Engineer: The target is a DUF4468 domain-containing protein from Chitinophaga: MKKLYLFASAFLCLAGAQVAGAQQSSNPGLRAKAAIQFTRVLTEAATAYPPQLSHETDANGTIESPFRIDEKGILSVTFRYPVGESYSLTRVSVPVDAIKTVFNDYYVGFECGAEVVTIAEGEVGSRELKNTYTTMMFHIARPGDGPQSEKVKTKLEQGLQTFRENYK

The starting nanobody, numbered sequentially along its chain, is: QVQLQESGGGLVQPGGSLRLSCAASGFTISKSWMYWVRQAPEKGLEWVSTIHARTGKTYYKDSVKGRFTVSRDNAKNTLYLQMNSLKPEDAAQYYCATLREGHPNTLYRGQGTQVTVSS

Predicted complex (target, then binder):
């Protein structure tokens, strides 16, 4: 299966361009690996415990655009939610260095010390994300209040700590 | 049906106080993250306050800390915003909000209530 080796990202990242002047002390492996590992932790949490209606239904959101960390250290994801036969999109982004702690209260996610979490919302059936505001919380997963919620919190705390140790 | 109905807005002098109410129906506020957000004319939506679902822990925008208090009465399924020491920059349409069903970071809000601060 040739597509797997196309995403053997560690050495493909090195070979992506014949980068002149790269002594490969900044082999993309260390920063890219840290980002990939952290976003994998977040993706697993959001997939295992997707946002679902706690009030009357089991409708789940899905990941429209994956968790990723850009070159400026901005973590982002776009969720897709069904609305009748249509959908709505919500993009959430935060500077990773602004995350202070992991909260656990039905949702597990990140708390910042400032209003630096950006929420961008689209109207029903639109891919345009125009309605933006900022807040202090980034909800990642909805494990509820059973024992699994502490496990999810611990996984996110450990993932964040490991990321910070390696994302330099 | 999820519904949020804000009330308690009005005209107040600088330094005055108002208490906003938000009657919720179709869901239980003590199991929901609740928010106050506001919007002034020709400005974007602005977050004001959050109260956590189970723990009831509260958070405030820096410019309102010490002046505004979010609270809830779970028996009445009602959210409140006590606003003290009001300033002209607090004038806005105020909305209570909760996380939209199935949307962890998308707010569902009511029609809002207007707060006007003038001398």
């Amino acid at each position: 299966m040739k597509k797997l080796y196309l995403f053997a990202s560690a050495f493909l990242c090195l070979a992506g361009a014949q980068v002149a002047g790269a002594q490969q002390s900044s082999n993309p492996g260390l920063r890219a690996k840290a980002a990939i590992q952290f976003t994998r932790v977040l993706t697993e949490a959001a997939t295992a415990y997707p946002p679902q209606l706690s009030h009357e239904t089991d409708a789940n959101g899905t990941i429209e655009s994956p968790f990723r960390i850009d070159e400026k250290g901005i973590l982002s994801v776009t969720f897709r939610y069904p609305v009748g036969e249509s959908y709505s999109l919500t993009r959430v982004s935060v500077p990773v260095d602004a995350i202070k702690t992991v909260f656990n209260d039905y949702y597990v996610g990140f708390e910042c010390g400032a209003e630096v979490v950006t929420i961008a919302e689209g109207e029903v059936g639109s891919r345009e994300l125009k309605n933006t505001y900022t807040t202090m919380m980034f909800h990642i997963a909805r494990p509820g209040d059973g024992p699994q919620s502490e496990k999810v919190k611990t996984k996110l705390e450990q993932g964040l700590q490991t990321f910070r140790e390696n994302y330099k | 049906q999820v519904q949020l109905q804000e009330s308690g807005g009005g005209l107040v002098q600088p330094g005055g106080s108002l208490r906003l109410s938000c009657a919720a129906s179709g869901f239980t506020i003590s199991k929901s993250w609740m928010y106050w957000v506001r919007q002034a004319p020709e400005k974007g939506l602005e977050w004001v306050s959050t109260i956590h679902a189970r723990t009831g822990k509260t958070y405030y925008k820096d410019s309102v800390k010490g002046r505004f208090t979010v609270s809830r009465d779970n028996a009445k399924n009602t959210l409140y915003l006590q606003m003290n020491s009001l300033k002209p920059e607090d004038a806005a349409q105020y909305y209570c909000a909760t996380l939209r069903e199935g949307h962890p970071n998308t707010l569902y809000r009511g029609q809002g209530t207007q707060v006007t601060v003038s001398s």

Analyst: All structures and binding changes here come from a prediction model, not from measurement.

Engineer: What happens with binder Phe27 to Gln in CDR1 and His103 to Val in CDR3?

Analyst: Phe27 has no consistent target contact, while His103 rests against target Tyr81. The variant is predicted to bind far worse. It has no reliable pose, so contacts cannot show which edit is responsible.

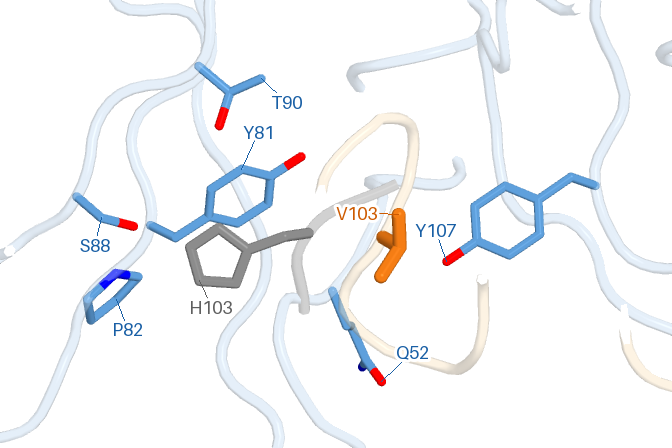
His103 to Val near target Tyr81, with the old side chain gray, the new one orange and target residues blue. Each close-up shows one of several predicted models, with close polar atoms joined by dashes; the text follows the consensus of the predictions, so the two can differ.

Engineer: And Trp33 to His in CDR1, with Gly102 to Ile in CDR3?

Analyst: Trp33 lies against target Phe103, Asp105, Met137 and His139, and hydrogen-bonds to that aspartate's backbone. Gly102 grazes the area around target Leu53. This pair comes out far behind in the prediction, with no dependable placement. Histidine probably covers less of the patch than tryptophan does.

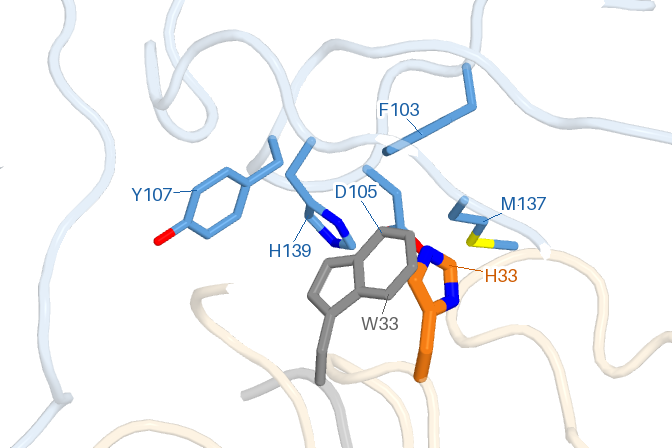
Trp33 to His beside target Phe103, Asp105, Met137 and His139.

Engineer: What about Tyr35 to Asn in CDR1 and Asn105 to Tyr in CDR3?

Analyst: Tyr35 only brushes target His139. Asn105 contacts target Val92 and His139, hydrogen-bonding to the latter's backbone. The edits are predicted to impair binding severely, and the pose is uncertain. A bulky ring may be unable to replace a small amide bonded to a target strand.

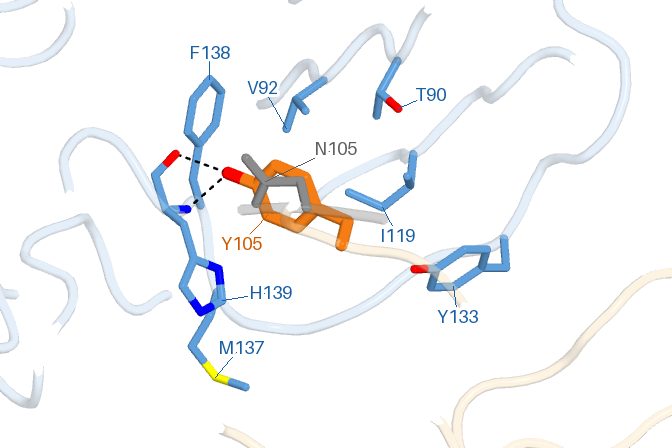
Asn105 to Tyr near target Val92 and His139.

Engineer: How do Phe27 to His and Trp33 to Asn fare?

Analyst: Phe27 lacks a steady partner, whereas Trp33 covers the patch around target Phe103 and Met137. Predicted binding is much worse. No trustworthy pose emerges, but losing the broad indole ring seems the likelier cause.

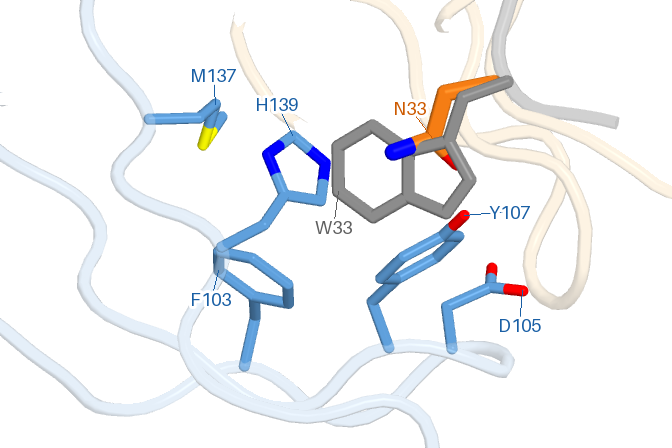
Trp33 to Asn, laid onto the earlier pose, near target Phe103 and Met137.

Engineer: What about His52 to Ile and Ala53 to Pro, both in CDR2?

Analyst: His52 skims target Asp105 and Met137, and Ala53 touches target Tyr106. This variant is predicted to bind far better and replaces the start as the working design.

Ile52 now sits against target Asp105, and Pro53 against both Asp105 and Tyr106. Binder Lys57 gains a salt bridge to target Glu111, although two hydrogen bonds disappear: binder Thr55's side chain to target Asp105, and binder Leu107's backbone to target Glu121. A snugger, stiffer CDR2 may suit this target loop, but neither edit can be credited alone.

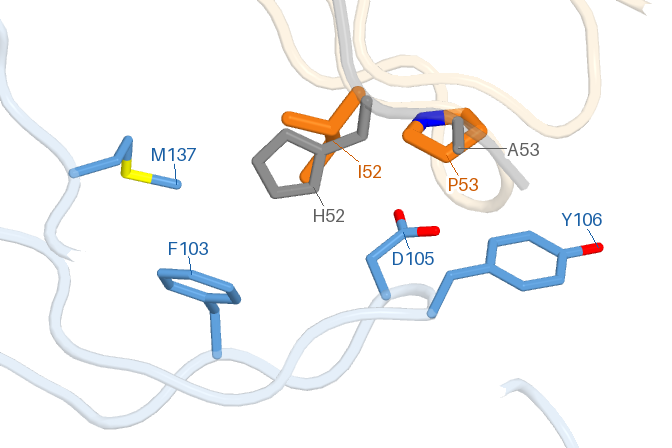
His52 to Ile and Ala53 to Pro beside target Asp105 and Tyr106.

Engineer: From there, what do Leu99 to Glu and His103 to Glu do in CDR3?

Analyst: Leu99 leans on target Tyr107 and His139, and His103 on target Tyr81. The prediction puts the variant far behind. The nanobody adopts a different pose, where Glu99 forms a salt bridge with target Lys100 and Glu103 has no stable partner. The original aromatic surface probably offers little compensation for burying negative charge.

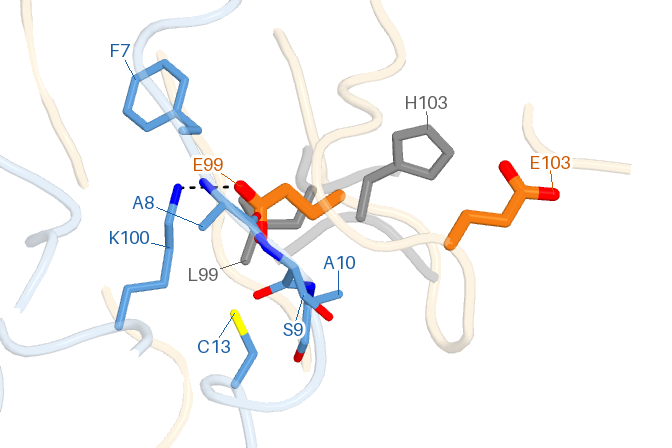
Leu99 to Glu and His103 to Glu, with the old binder laid onto the new pose, near target Phe7 and Lys100.

Engineer: And His103 to Glu paired with Gly102 to Asn?

Analyst: In the working design, Gly102 shares a backbone hydrogen bond with target Gly61, and His103 meets target Tyr81. The pair is predicted to bind worse. The pose shifts and both new residues merely graze target Leu53, although binder Thr55 regains its bond to target Asp105. Glycine may allow a loop shape that asparagine holds less well.

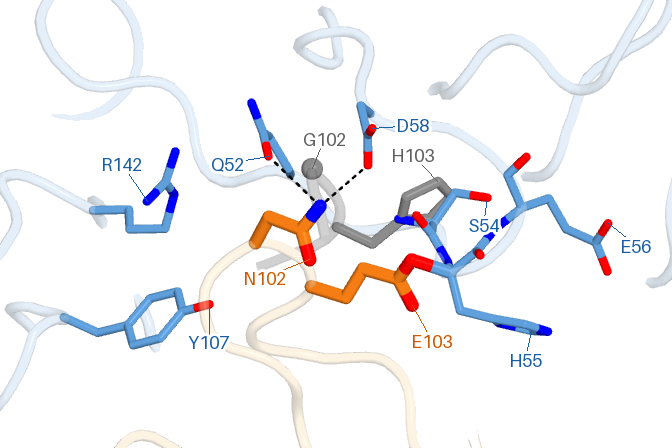
Gly102 to Asn and His103 to Glu near target Gln52, Ser54 and His55.

Engineer: What about Gly102 to Asp with His103 to Asp?

Analyst: The old residues again contact target Gly61 and Tyr81, respectively. These edits are predicted to impair binding. Asp103 keeps target Tyr81 and hydrogen-bonds to target Thr90, but Asp102 makes only glancing contacts, and binder Asn105 loses a hydrogen bond to target His139. The new bond apparently cannot repay the losses.

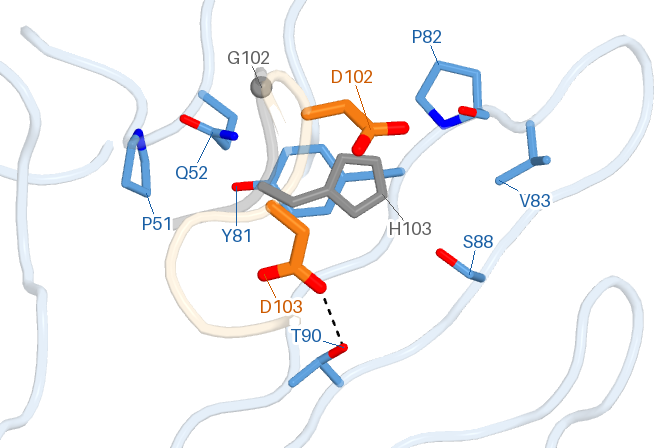
Gly102 to Asp and His103 to Asp near target Tyr81 and Thr90.

Engineer: How do Pro53 to Arg and His103 to Trp compare?

Analyst: Pro53 fits against target Asp105 and Tyr106, and His103 against target Tyr81. The variant comes out far behind in the prediction. In a shifted pose, Arg53 keeps target Tyr106, bonds through its backbone to Asp105 and forms a salt bridge with Asp145. Trp103 finds no lasting contact, and binder Arg54, Thr55 and Asn105 each lose an interaction. The larger side chains may unseat both loops.

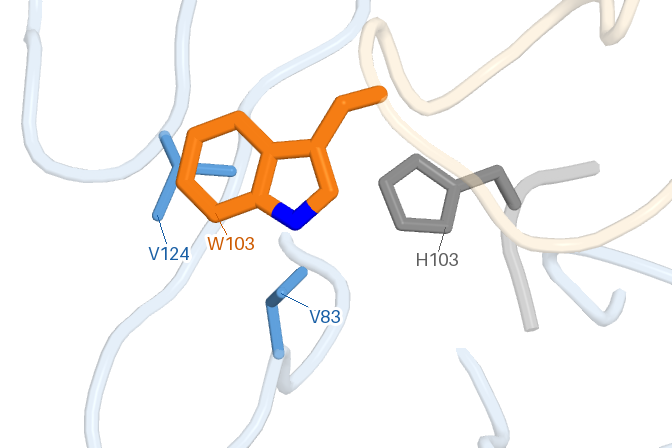
His103 to Trp, with the old binder laid onto the new pose, near target Val83 and Val124.

Engineer: And Trp33 to Val, with Leu107 to His in CDR3?

Analyst: Trp33 here spans target Phe103, Tyr107, Met137 and His139 and bonds to the Asp105 backbone. Leu107 touches target Tyr133. This variant is predicted to bind much worse and cannot be placed reliably. Valine is hydrophobic but lacks tryptophan's reach and hydrogen-bond donor, which may account for the drop.

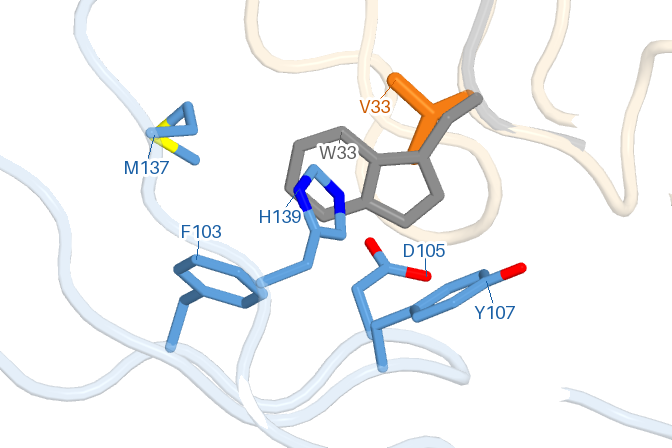
Trp33 to Val, laid onto the earlier pose, near target Phe103, Tyr107 and His139.

Engineer: What happens with Lys57 to Tyr in CDR2 and Gly102 to Val?

Analyst: Lys57 pairs with the charge of target Glu111, and Gly102 bonds to target Gly61. The edits are predicted to impair binding greatly. Tyr57 has no steady contact and Val102 only brushes the target, though the backbone of binder Asp62 gains a bond to target Glu115. Losing the salt bridge, the glycine's bond or both could explain it.

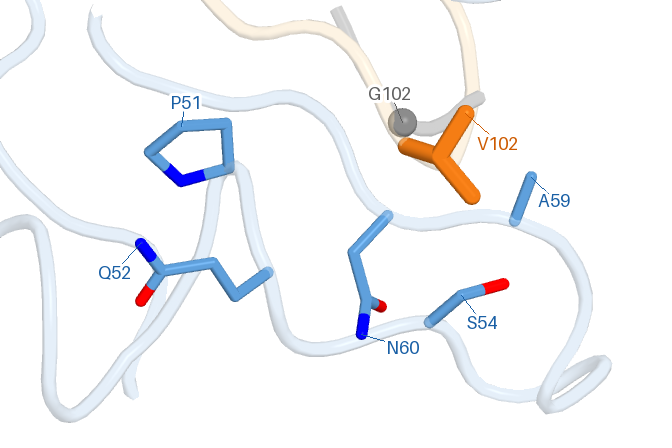
Gly102 to Val near target Pro51, Ser54 and Ala59.

Engineer: What about Thr55 to Asn and Tyr59 to Asn in CDR2?

Analyst: Thr55's backbone bonds to target Asp105. Tyr59 hydrogen-bonds to target Glu111 and lies against Met137. The prediction leaves this pair far behind, without a credible pose. Asparagine is probably too short to do both of tyrosine's jobs, though the edit at 55 may contribute.

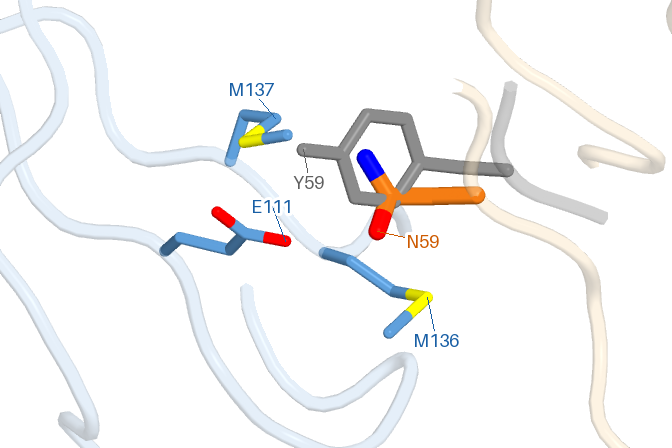
Tyr59 to Asn beside target Glu111, Met136 and Met137.

Engineer: And Tyr59 to Ile with His103 to Ile?

Analyst: Tyr59 engages target Glu111 and Met137, and His103 target Tyr81. The variant is predicted to bind worse. Ile59 retains only target Met137, while Ile103 reaches both target Phe79 and Tyr81. The added nonpolar contact may not offset the missing bond to target Glu111.

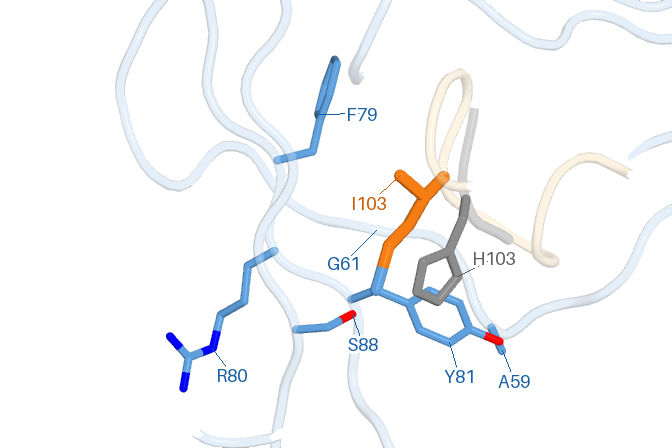
His103 to Ile near target Phe79 and Tyr81.

Engineer: How about Arg100 to Lys and Leu107 to Thr in CDR3?

Analyst: Arg100 lightly touches target Tyr81, Pro82 and Val83, and Leu107 rests on target Tyr133. The pair comes out behind in the prediction. The pose shifts, with binder Lys100 meeting target Leu53 and Thr107 lacking a steady partner. Binder Pro104 trades target Pro51 for Tyr133, and binder Asn105 loses target Val92 and its bond to the His139 backbone. Leucine may help keep CDR3 in position.

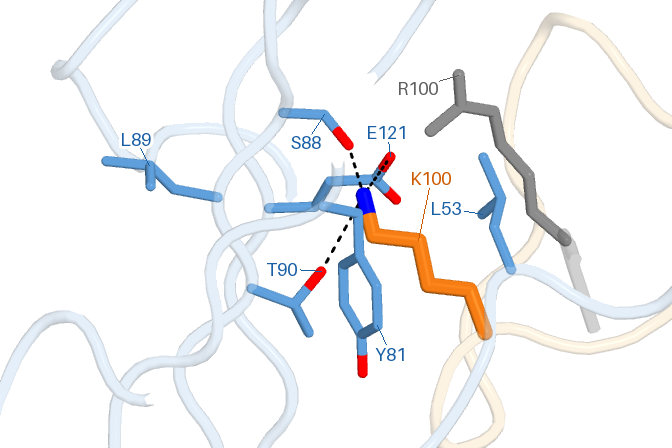
Arg100 to Lys, with the old binder laid onto the new pose, near target Leu53 and Tyr81.

Engineer: What about Lys31 to Gly in CDR1 and Pro104 to Ile in CDR3?

Analyst: Lys31 contacts target Tyr106, and Pro104 sits among target Pro51, Phe79, Tyr107 and His139. The edits are predicted to improve binding, and both join the working design. Gly31 scarcely reaches target Tyr106. Ile104 keeps proline's partners, adds target Ile140 and Ala141, and hydrogen-bonds through its backbone to target Tyr81. Filling this largely nonpolar pocket more fully is a plausible reason, though neither edit is isolated.

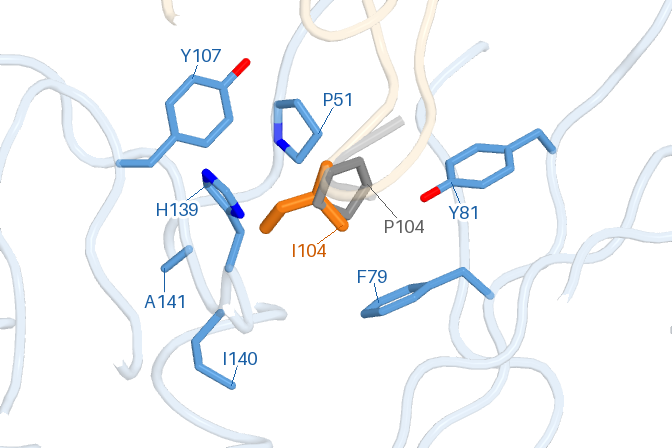
Pro104 to Ile among target Pro51, Phe79, Tyr81, Ile140 and Ala141.

Engineer: Which design ranks best overall?

Analyst: The one carrying Lys31 to Gly, His52 to Ile, Ala53 to Pro and Pro104 to Ile. It is predicted to bind far better than the start, with a confidently modelled interface.

Its sequence is: QVQLQESGGGLVQPGGSLRLSCAASGFTISGSWMYWVRQAPEKGLEWVSTIIPRTGKTYYKDSVKGRFTVSRDNAKNTLYLQMNSLKPEDAAQYYCATLREGHINTLYRGQGTQVTVSS

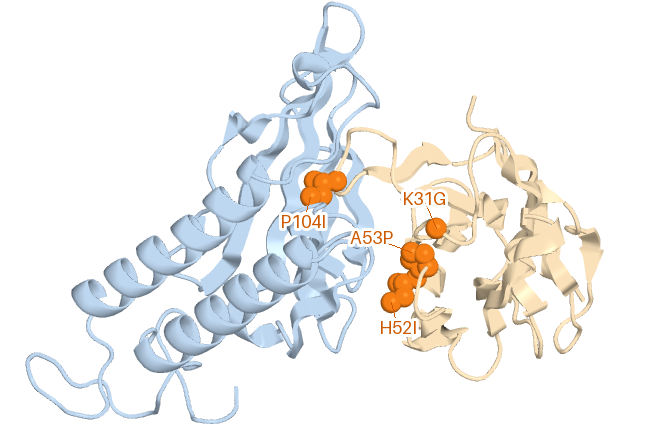
The whole final complex, with the target pale blue, the binder pale orange and side chains that differ from the start as orange spheres.

Engineer: What does this target want from a binder?

Analyst: Since the edits come in pairs, preferences at single positions are inferences. The predictions favor a broad aromatic side chain, binder Trp33, over target Phe103, Met137 and His139, and nonpolar Ile52 and Pro53 against the target's Asp105 and Tyr106 loop. Target Glu111 suits a positive charge at binder 57 and a tyrosine hydroxyl at 59.

In CDR3, they favor hydrophobic Leu99, Ile104 and Leu107 against the target's aromatic residues, glycine at 102, histidine at 103, and Asn105's small amide for bonding to target His139. In the unedited framework, Leu45 meets target Tyr133, Trp47 covers target Met136, and Lys61 pairs with target Glu115.

The predictions argue against shrinking binder Trp33 or Tyr59, adding a side chain at 102, or placing acidic residues at 99, 102 or 103. They also disfavor gaining a salt bridge or hydrogen bond at the cost of the contacts that seat the loops.